Designing a minibinder against a Micromonosporaceae sigma-70 factor

The chemical problem at this site is to cover a helical surface where leucines, valines and aromatic rings lie among charged side chains. A binder has to bury the nonpolar groups without stranding a charge away from water or a partner. The target is a DNA-directed RNA polymerase sigma-70 factor from Micromonosporaceae, possibly a single domain of it.

Target sequence: MPDDELRDFVRVRYLDLLRMAYLLTGSWPGAEDLVQSVLVKVMGRWSRIDDPMAYLRRAMVNQQSSVWHRLRAEVLTARLPERPVAGDVSEEAAQRDELMRALATLPPRTRAVVVLRYWEDLSEAETAQILGCSVGAVKSQGSRGLAQLRTALRPRKTFVGGPSDGR

The starting design is an 87-residue minibinder that meets the target with two helices: MEEIKKEVKEKIERVEEEMKEHKKRLKKAKKELKKGGGNSDEAIITIAFVEKILGIDKKFLKKLKKFLAILKKIEKKKKKKKKKKKK

Co-folded model of the target and the binder:
């Protein structure tokens, strides 16, 4: 039965979807909403989908990009509020959110490329197929995203006076 | 109830196993960072992602264990009510 297959798939892969969704959205409630939304989309199409994880990864990226365009202020606020929704103190938030703040500075496609390449551990070719773009585009966006994240995640230089490589 | 408890126990076990895999991935990335060279930027990013996800996994595991404890408590109350009604 197709319903049993979908149910078994969700049981096995749900947490994987949540982890990726968290890196795309920056919050646990946003991640849960994103996963639920794309699972609803797959329910009507299950029998037509050859690779459910690839489909769901693509759906999450597209959905989050659409959310970004429609609710830009809310998405930006969720990444940069003076206080995130759940339980942060300001100094812990700055430390804990350094990765999330850096990810929030990336265009949605660049963020997706970095998450697929370096969290999901997918090849450039696999990433290109999921995103529906060229391998060259994946290489370019991946390189740009990696450089921006590296700058943001490097320890700050405070005394030595070496040149800043940007952030 | 027994089916729900079994599913929750299985999910706990899966999260714990996946956390072990993430810890191995973290260890590997930290080794790569110490080596230096061209892979250092990728290692830095990998470490950041994995550390963040391990924190989330720990919170999720706590929620699952709390839910399992609630299910056991509900089951215990049902058994006490059944004993009272038999009298």
């Amino acid at each position: 039965m197709p319903d049993d297959e979908l149910r078994d798939f969700v049981r096995v892969r749900y947490l994987d979807l949540l982890r990726m969704a968290y890196l795309l959205t920056g919050s646990w409630p946003g991640a849960e909403d994103l996963v639920q939304s794309v699972l609803v989309k797959v329910m009507g199409r299950w029998s037509r989908i050859d690779d459910p994880m690839a489909y769901l990864r693509r759906a999450m990226v597209n959905q989050q990009s659409s959310v970004w365009h429609r609710l830009r202020a809310e998405v930006l606020t969720a990444r940069l509020p003076e206080r995130p929704v759940a339980g942060d103190v300001s100094e812990e938030a700055a430390q804990r959110d350094e990765l999330m703040r850096a990810l929030a500075t990336l265009p949605p496609r660049t963020r997706a490329v970095v998450v697929l390449r370096y969290w999901e551990d997918l090849s450039e070719a696999e990433t290109a197929q999921i995103l529906g773009c060229s391998v060259g585009a994946v290489k370019s966006q991946g390189s740009r995203g990696l450089a921006q994240l590296r700058t943001a995640l490097r320890p700050r230089k405070t005394f030595v006076g070496g040149p800043s490589d940007g952030r | 109830m027994e089916e729900i408890k079994k599913e929750v126990k299985e999910k706990i076990e899966r999260v714990e196993e996946e956390m072990k895999e993430h810890k191995k991935r973290l260890k590997k990335a930290k080794k790569e960072l110490k080596k230096g060279g061209g892979n250092s930027d990728e290692a830095i990013i990998t470490i950041a992602f994995v550390e963040k996800i391990l924190g989330i996994d720990k919170k999720f595991l706590k929620k699952l264990k709390k839910f399992l404890a609630i299910l056991k408590k509900i089951e215990k109350k049902k058994k006490k009510k059944k004993k009272k009604k038999k009298k």

All structures and effects on binding here are computed, not measured. Every mutation is in the binder, and each mutant is built on and compared with the best design so far, called the reference.

1. After mutating asparagine 39 to aspartate, the predicted affinity is about the same. Neither side chain makes steady contact with the target from this loop, which probably explains why the added charge is tolerated. The starting design remains the reference.

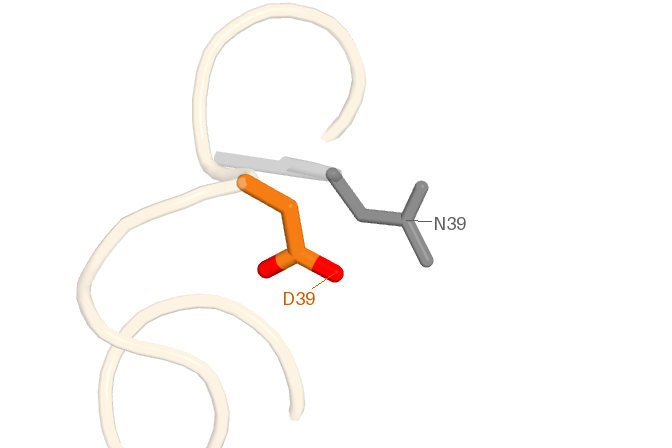
Asparagine 39 to aspartate, with the old side chain gray and the new one orange; target residues, blue in the close-ups, are too distant to appear here. Here and below, any dashes link polar atoms that lie close in one sampled model; the discussion ignores those that don't recur across predictions.

2. Changing isoleucine 56 to valine leaves the predicted hold on the target neither tighter nor looser. Valine is one carbon smaller but still rests against target Tyr22 and Trp28 from helix 2, apparently preserving enough nonpolar contact. The mutation is not kept.

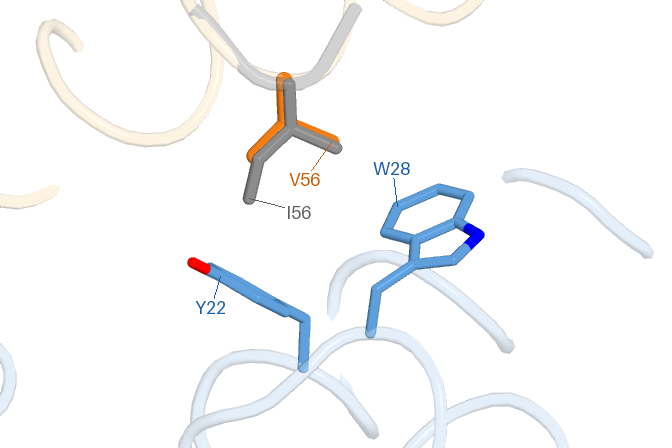
Isoleucine 56 to valine, beside target Tyr22 and Trp28.

3. Think of isoleucine 53 to leucine as a large downgrade to predicted binding. In the reference, this helix 2 residue nestles against target Arg19, Leu23 and Trp119, whereas the mutant cannot be placed reliably on the target. The two side chains are isomers, which points to shape as the cause.

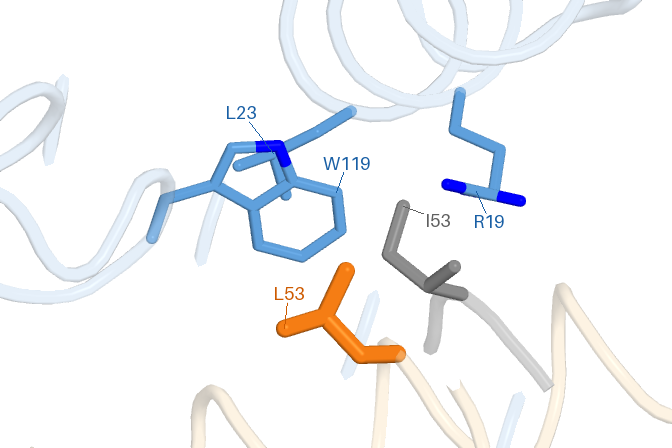
Isoleucine 53 to leucine, with target Arg19, Leu23 and Trp119.

4. The sequence containing aspartate 57 to arginine is predicted to bind far more loosely. Asp57, on helix 2, forms a salt bridge with target Arg19, and no dependable complex emerges without it. Reversing the charge likely replaces that attraction with repulsion.

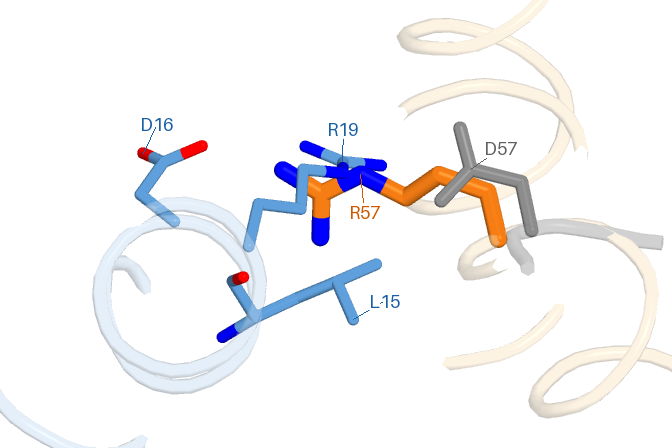
Aspartate 57 to arginine, overlaid on the earlier design's pose near target Leu15, Asp16 and Arg19.

5. Mutating phenylalanine 67 to tyrosine renders the binder more potent in predicted binding. Neither ring, late in helix 2, touches the target consistently, so the contacts do not explain the gain. This mutant becomes the reference.

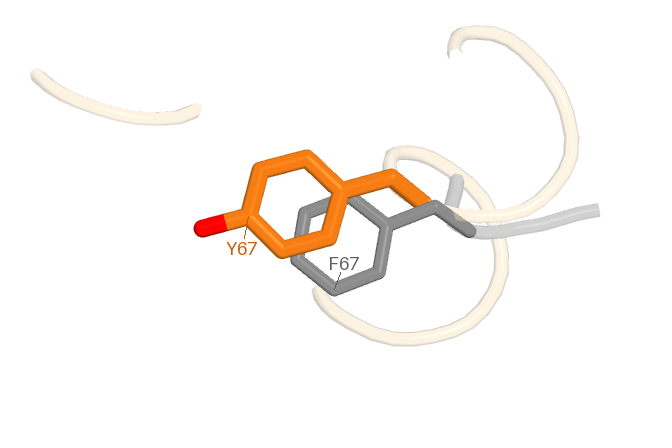
Phenylalanine 67 to tyrosine, with no target residue near enough to draw.

6. After mutating glutamate 42 to phenylalanine, lysine 52 to arginine and isoleucine 56 to asparagine, the predicted affinity is far lower. In the reference, Glu42 lies against target Tyr118, and Ile56 against target Tyr22 and Trp28. Lys52 lines target Tyr22, Leu99 and Met100 and pairs with target Asp97. The mutant's position is uncertain, and this result alone cannot apportion the loss.

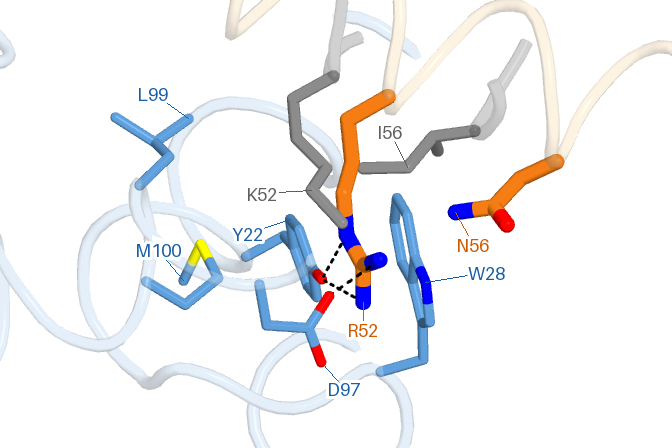
Lysine 52 to arginine and isoleucine 56 to asparagine, among target Tyr22, Trp28, Asp97, Leu99 and Met100.

7. Changing lysine 63 to leucine loosens the predicted hold. Lys63, on helix 2, only grazes target Trp28, and leucine has no stable contact. Elsewhere, binder Lys52 loses its salt bridge to target Asp97 and sits near the like charge of target Arg96, so the cost may be indirect.

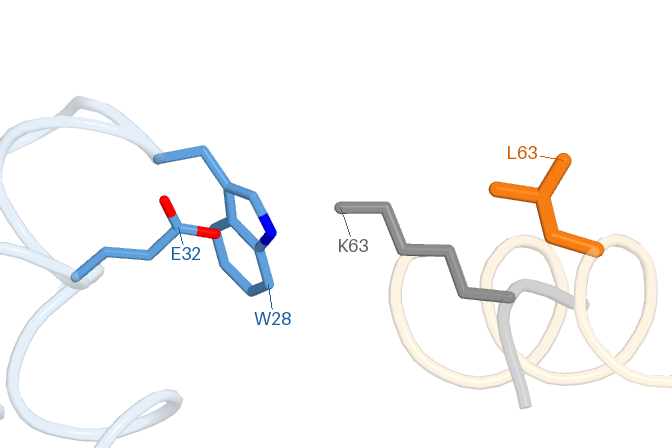
Lysine 63 to leucine, near target Trp28 and Glu32.

8. Think of glutamate 42 to phenylalanine, on its own, as a large downgrade to predicted binding. The ring still meets target Tyr118, while binder Phe49 loses touch with target Val115. The contacts explain little of so large a drop, but this mutation could by itself account for the loss in mutant 6.

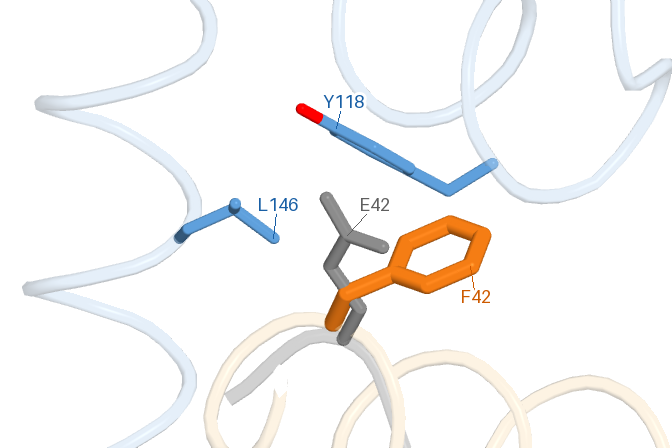
Glutamate 42 to phenylalanine, with target Tyr118 and Leu146.

9. The sequence containing glutamate 18 to glutamine, aspartate 41 to serine and valine 50 to tyrosine is predicted to bind far more loosely. Glu18 on helix 1 and Asp41 on helix 2 had salt bridges to target Arg19 and Arg150 respectively, and Val50 brushed target Trp119. No trustworthy binding arrangement appears. Lost charges, added bulk or both could be responsible.

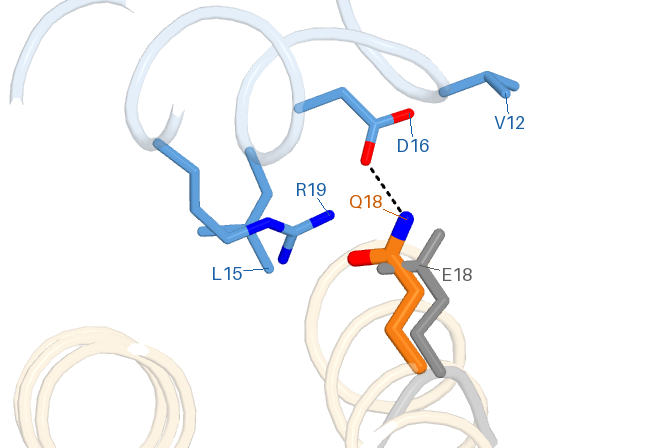
Glutamate 18 to glutamine, near target Val12, Leu15, Asp16 and Arg19.

10. Mutating arginine 25 to leucine renders the binder far less potent in predicted binding. From helix 1, Arg25 lies against target Trp119 and hydrogen bonds to the backbone of target Tyr118 and Trp119. Leucine, shorter and without side-chain donors, makes no lasting contact. Binder His22, Glu42 and Phe49 also lose contacts, suggesting that the arginine helps seat both helices.

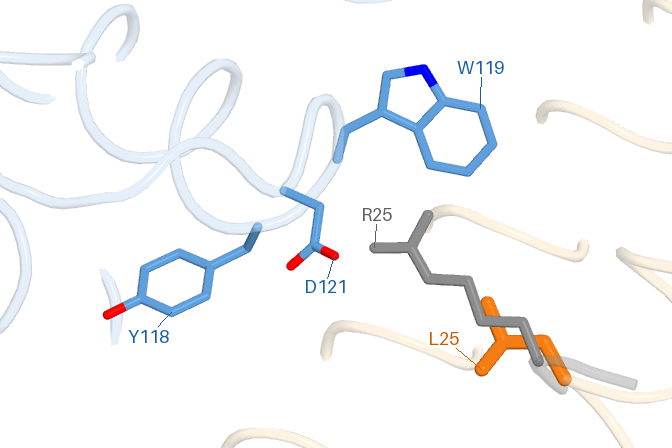
Arginine 25 to leucine, with target Tyr118, Trp119 and Asp121.

11. After mutating lysine 52 to leucine, the predicted affinity is lower. Leucine keeps target Leu99 and Met100 and reaches Arg96, but gives up the Tyr22 contact and the Asp97 salt bridge. The new packing apparently does not make up for those losses.

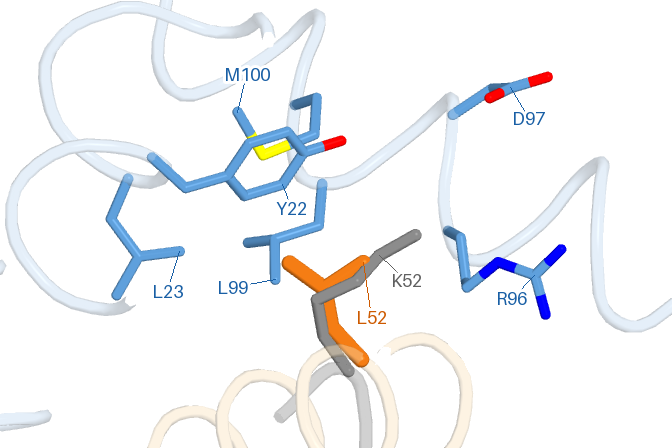
Lysine 52 to leucine, among target Tyr22, Arg96, Asp97, Leu99 and Met100.

12. Changing alanine 48 to glutamate, lysine 52 to leucine and isoleucine 53 to phenylalanine leaves the predicted hold about as tight as before. Glu48 keeps target Leu99 and adds Leu153 and a salt bridge to Lys157. Phe53 keeps the isoleucine's partners and adds target Tyr22. Since Leu52 alone is unfavorable, one or both of the others seem to compensate. None is kept.

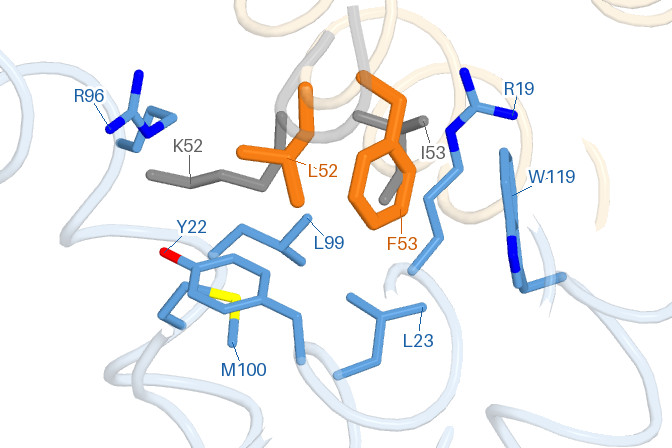
Lysine 52 to leucine and isoleucine 53 to phenylalanine, with target Arg19, Tyr22, Leu23, Arg96, Leu99 and Trp119.

13. Think of arginine 25 to leucine, isoleucine 53 to serine and phenylalanine 60 to glutamate together as a large downgrade to predicted binding. Leu25 again sits apart from the target, Ser53 retains only target Trp119, and Glu60 loses the ring's contact with target Leu15. Leu25 is very costly alone, so the cost of the other two is unresolved.

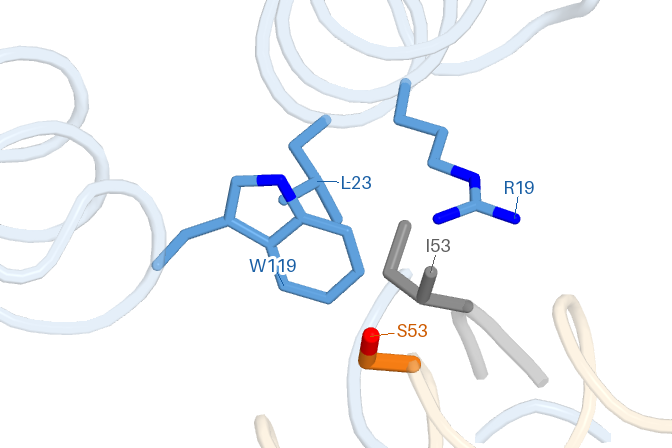
Isoleucine 53 to serine, with target Arg19, Leu23 and Trp119.

14. The sequence containing asparagine 39 to aspartate, lysine 52 to alanine and glycine 55 to phenylalanine is predicted to bind more tightly. Asp39 stays clear of the target, and Ala52 loses the salt bridge and only skims its neighbors. Phe55 packs against target Tyr22 and Arg96, where glycine had no contact. Binder Ile56, Lys59 and Phe60 gain target Leu18, Trp28 and Tyr14 respectively, although Arg25 loses its hydrogen bonds. Alanine may make room for the ring one turn away, but neither mutation is tested alone. All three enter the reference.

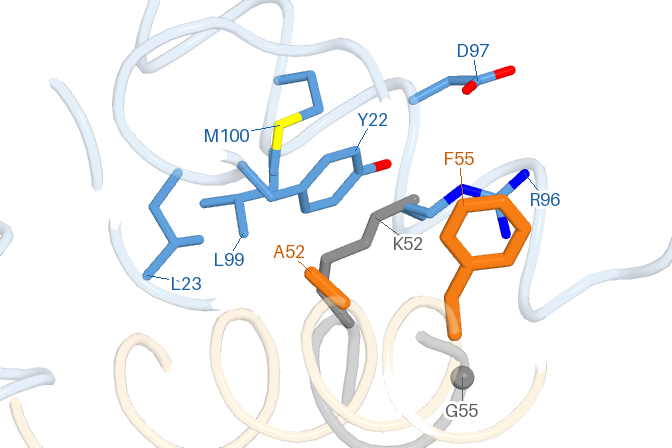
Lysine 52 to alanine and glycine 55 to phenylalanine, among target Tyr22, Leu23, Arg96, Asp97, Leu99 and Met100.

15. Mutating isoleucine 53 to leucine in this reference renders the binder less potent in predicted binding. Leucine touches the same target Arg19, Leu23 and Trp119, but binder Ile56 loses target Leu18. As in mutant 3, leucine's branching seems to fit poorly, though the penalty is smaller here.

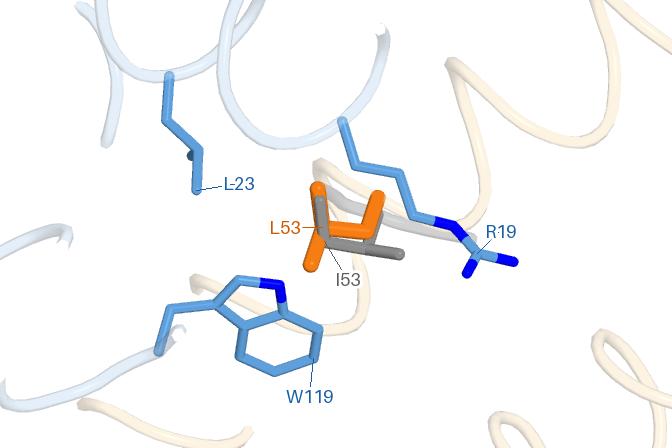
Isoleucine 53 to leucine, with target Arg19, Leu23 and Trp119.

16. After mutating isoleucine 56 to leucine, the predicted affinity is higher. Leucine keeps target Leu18, Tyr22 and Trp28 and adds Arg19, perhaps because branching farther from the backbone fills this patch better. Binder Phe55 loses target Tyr22, but Arg25 recovers its hydrogen bonds and gains a salt bridge to target Asp121. This mutant becomes the reference.

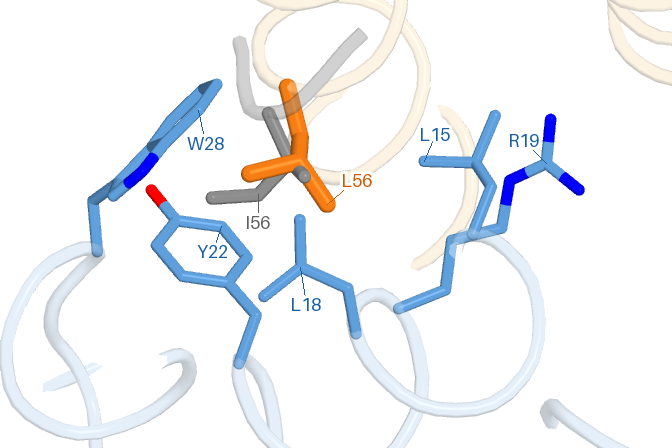
Isoleucine 56 to leucine, among target Leu15, Leu18, Arg19, Tyr22 and Trp28.

17. Changing leucine 56 to aspartate greatly loosens the predicted hold. Aspartate hydrogen bonds to target Tyr22 and Trp28 and pairs with Arg96, but no longer packs against Leu18, Arg19 or Tyr22. Binder Lys59 and Phe60 also lose packing. The polar contacts probably cannot repay the cost of pulling a carboxylate out of water. Leu56 stays.

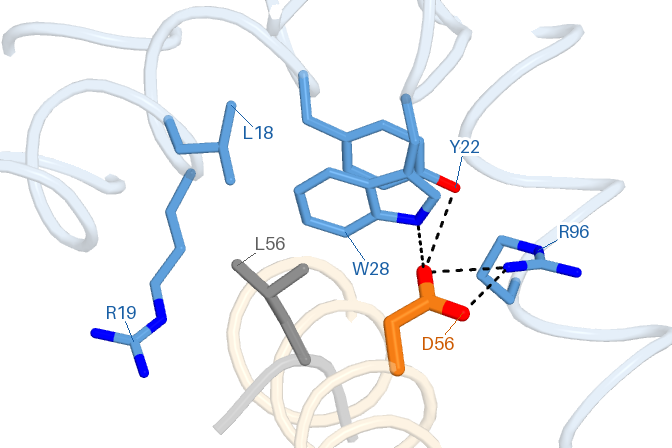
Leucine 56 to aspartate, among target Leu18, Arg19, Tyr22, Trp28 and Arg96.

The best design overall is mutant 16, which carries Asp39, Ala52, Phe55, Leu56 and Tyr67. It has a confidently modelled interface and is predicted to bind far better than the start.

Final sequence: MEEIKKEVKEKIERVEEEMKEHKKRLKKAKKELKKGGGDSDEAIITIAFVEAILFLDKKFLKKLKKYLAILKKIEKKKKKKKKKKKK

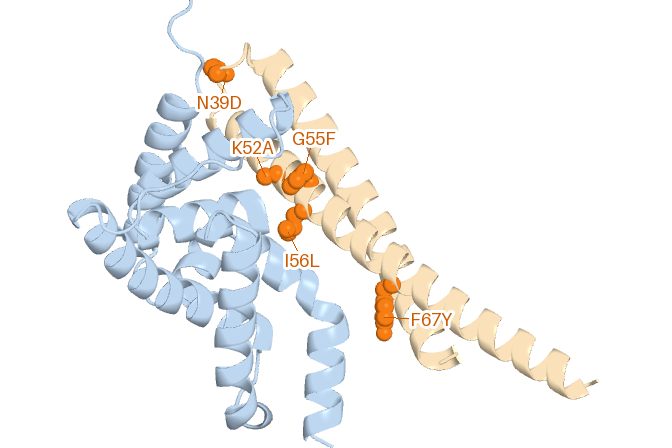
The final complex, with the target pale blue, the binder pale orange and the side chains that differ from the start as orange spheres.

The predictions favor a nonpolar face on binder helix 2. Phe49, never mutated here, sits at its center against target Leu23, Leu99, Leu103, Val114, Val115, Tyr118 and Trp119. Position 53 favors isoleucine over leucine, with phenylalanine tolerated in one combination. Position 56 favors leucine against target Leu18, Tyr22 and Trp28. Alanine at 52 and phenylalanine at 55 do well together, and tyrosine at 67 helps for reasons the contacts do not show.

Around that face, the predictions favor Arg25 at the backbone of target Tyr118 and Trp119, Asp57 opposite target Arg19, and retaining Glu42 and Lys63. Binder Glu18 and Asp41 also pair with target arginines, though their separate worth is untested. The mutations to avoid are arginine at 57, aspartate at 56, phenylalanine at 42, leucine at 25, 53 or 63, and leucine alone at 52.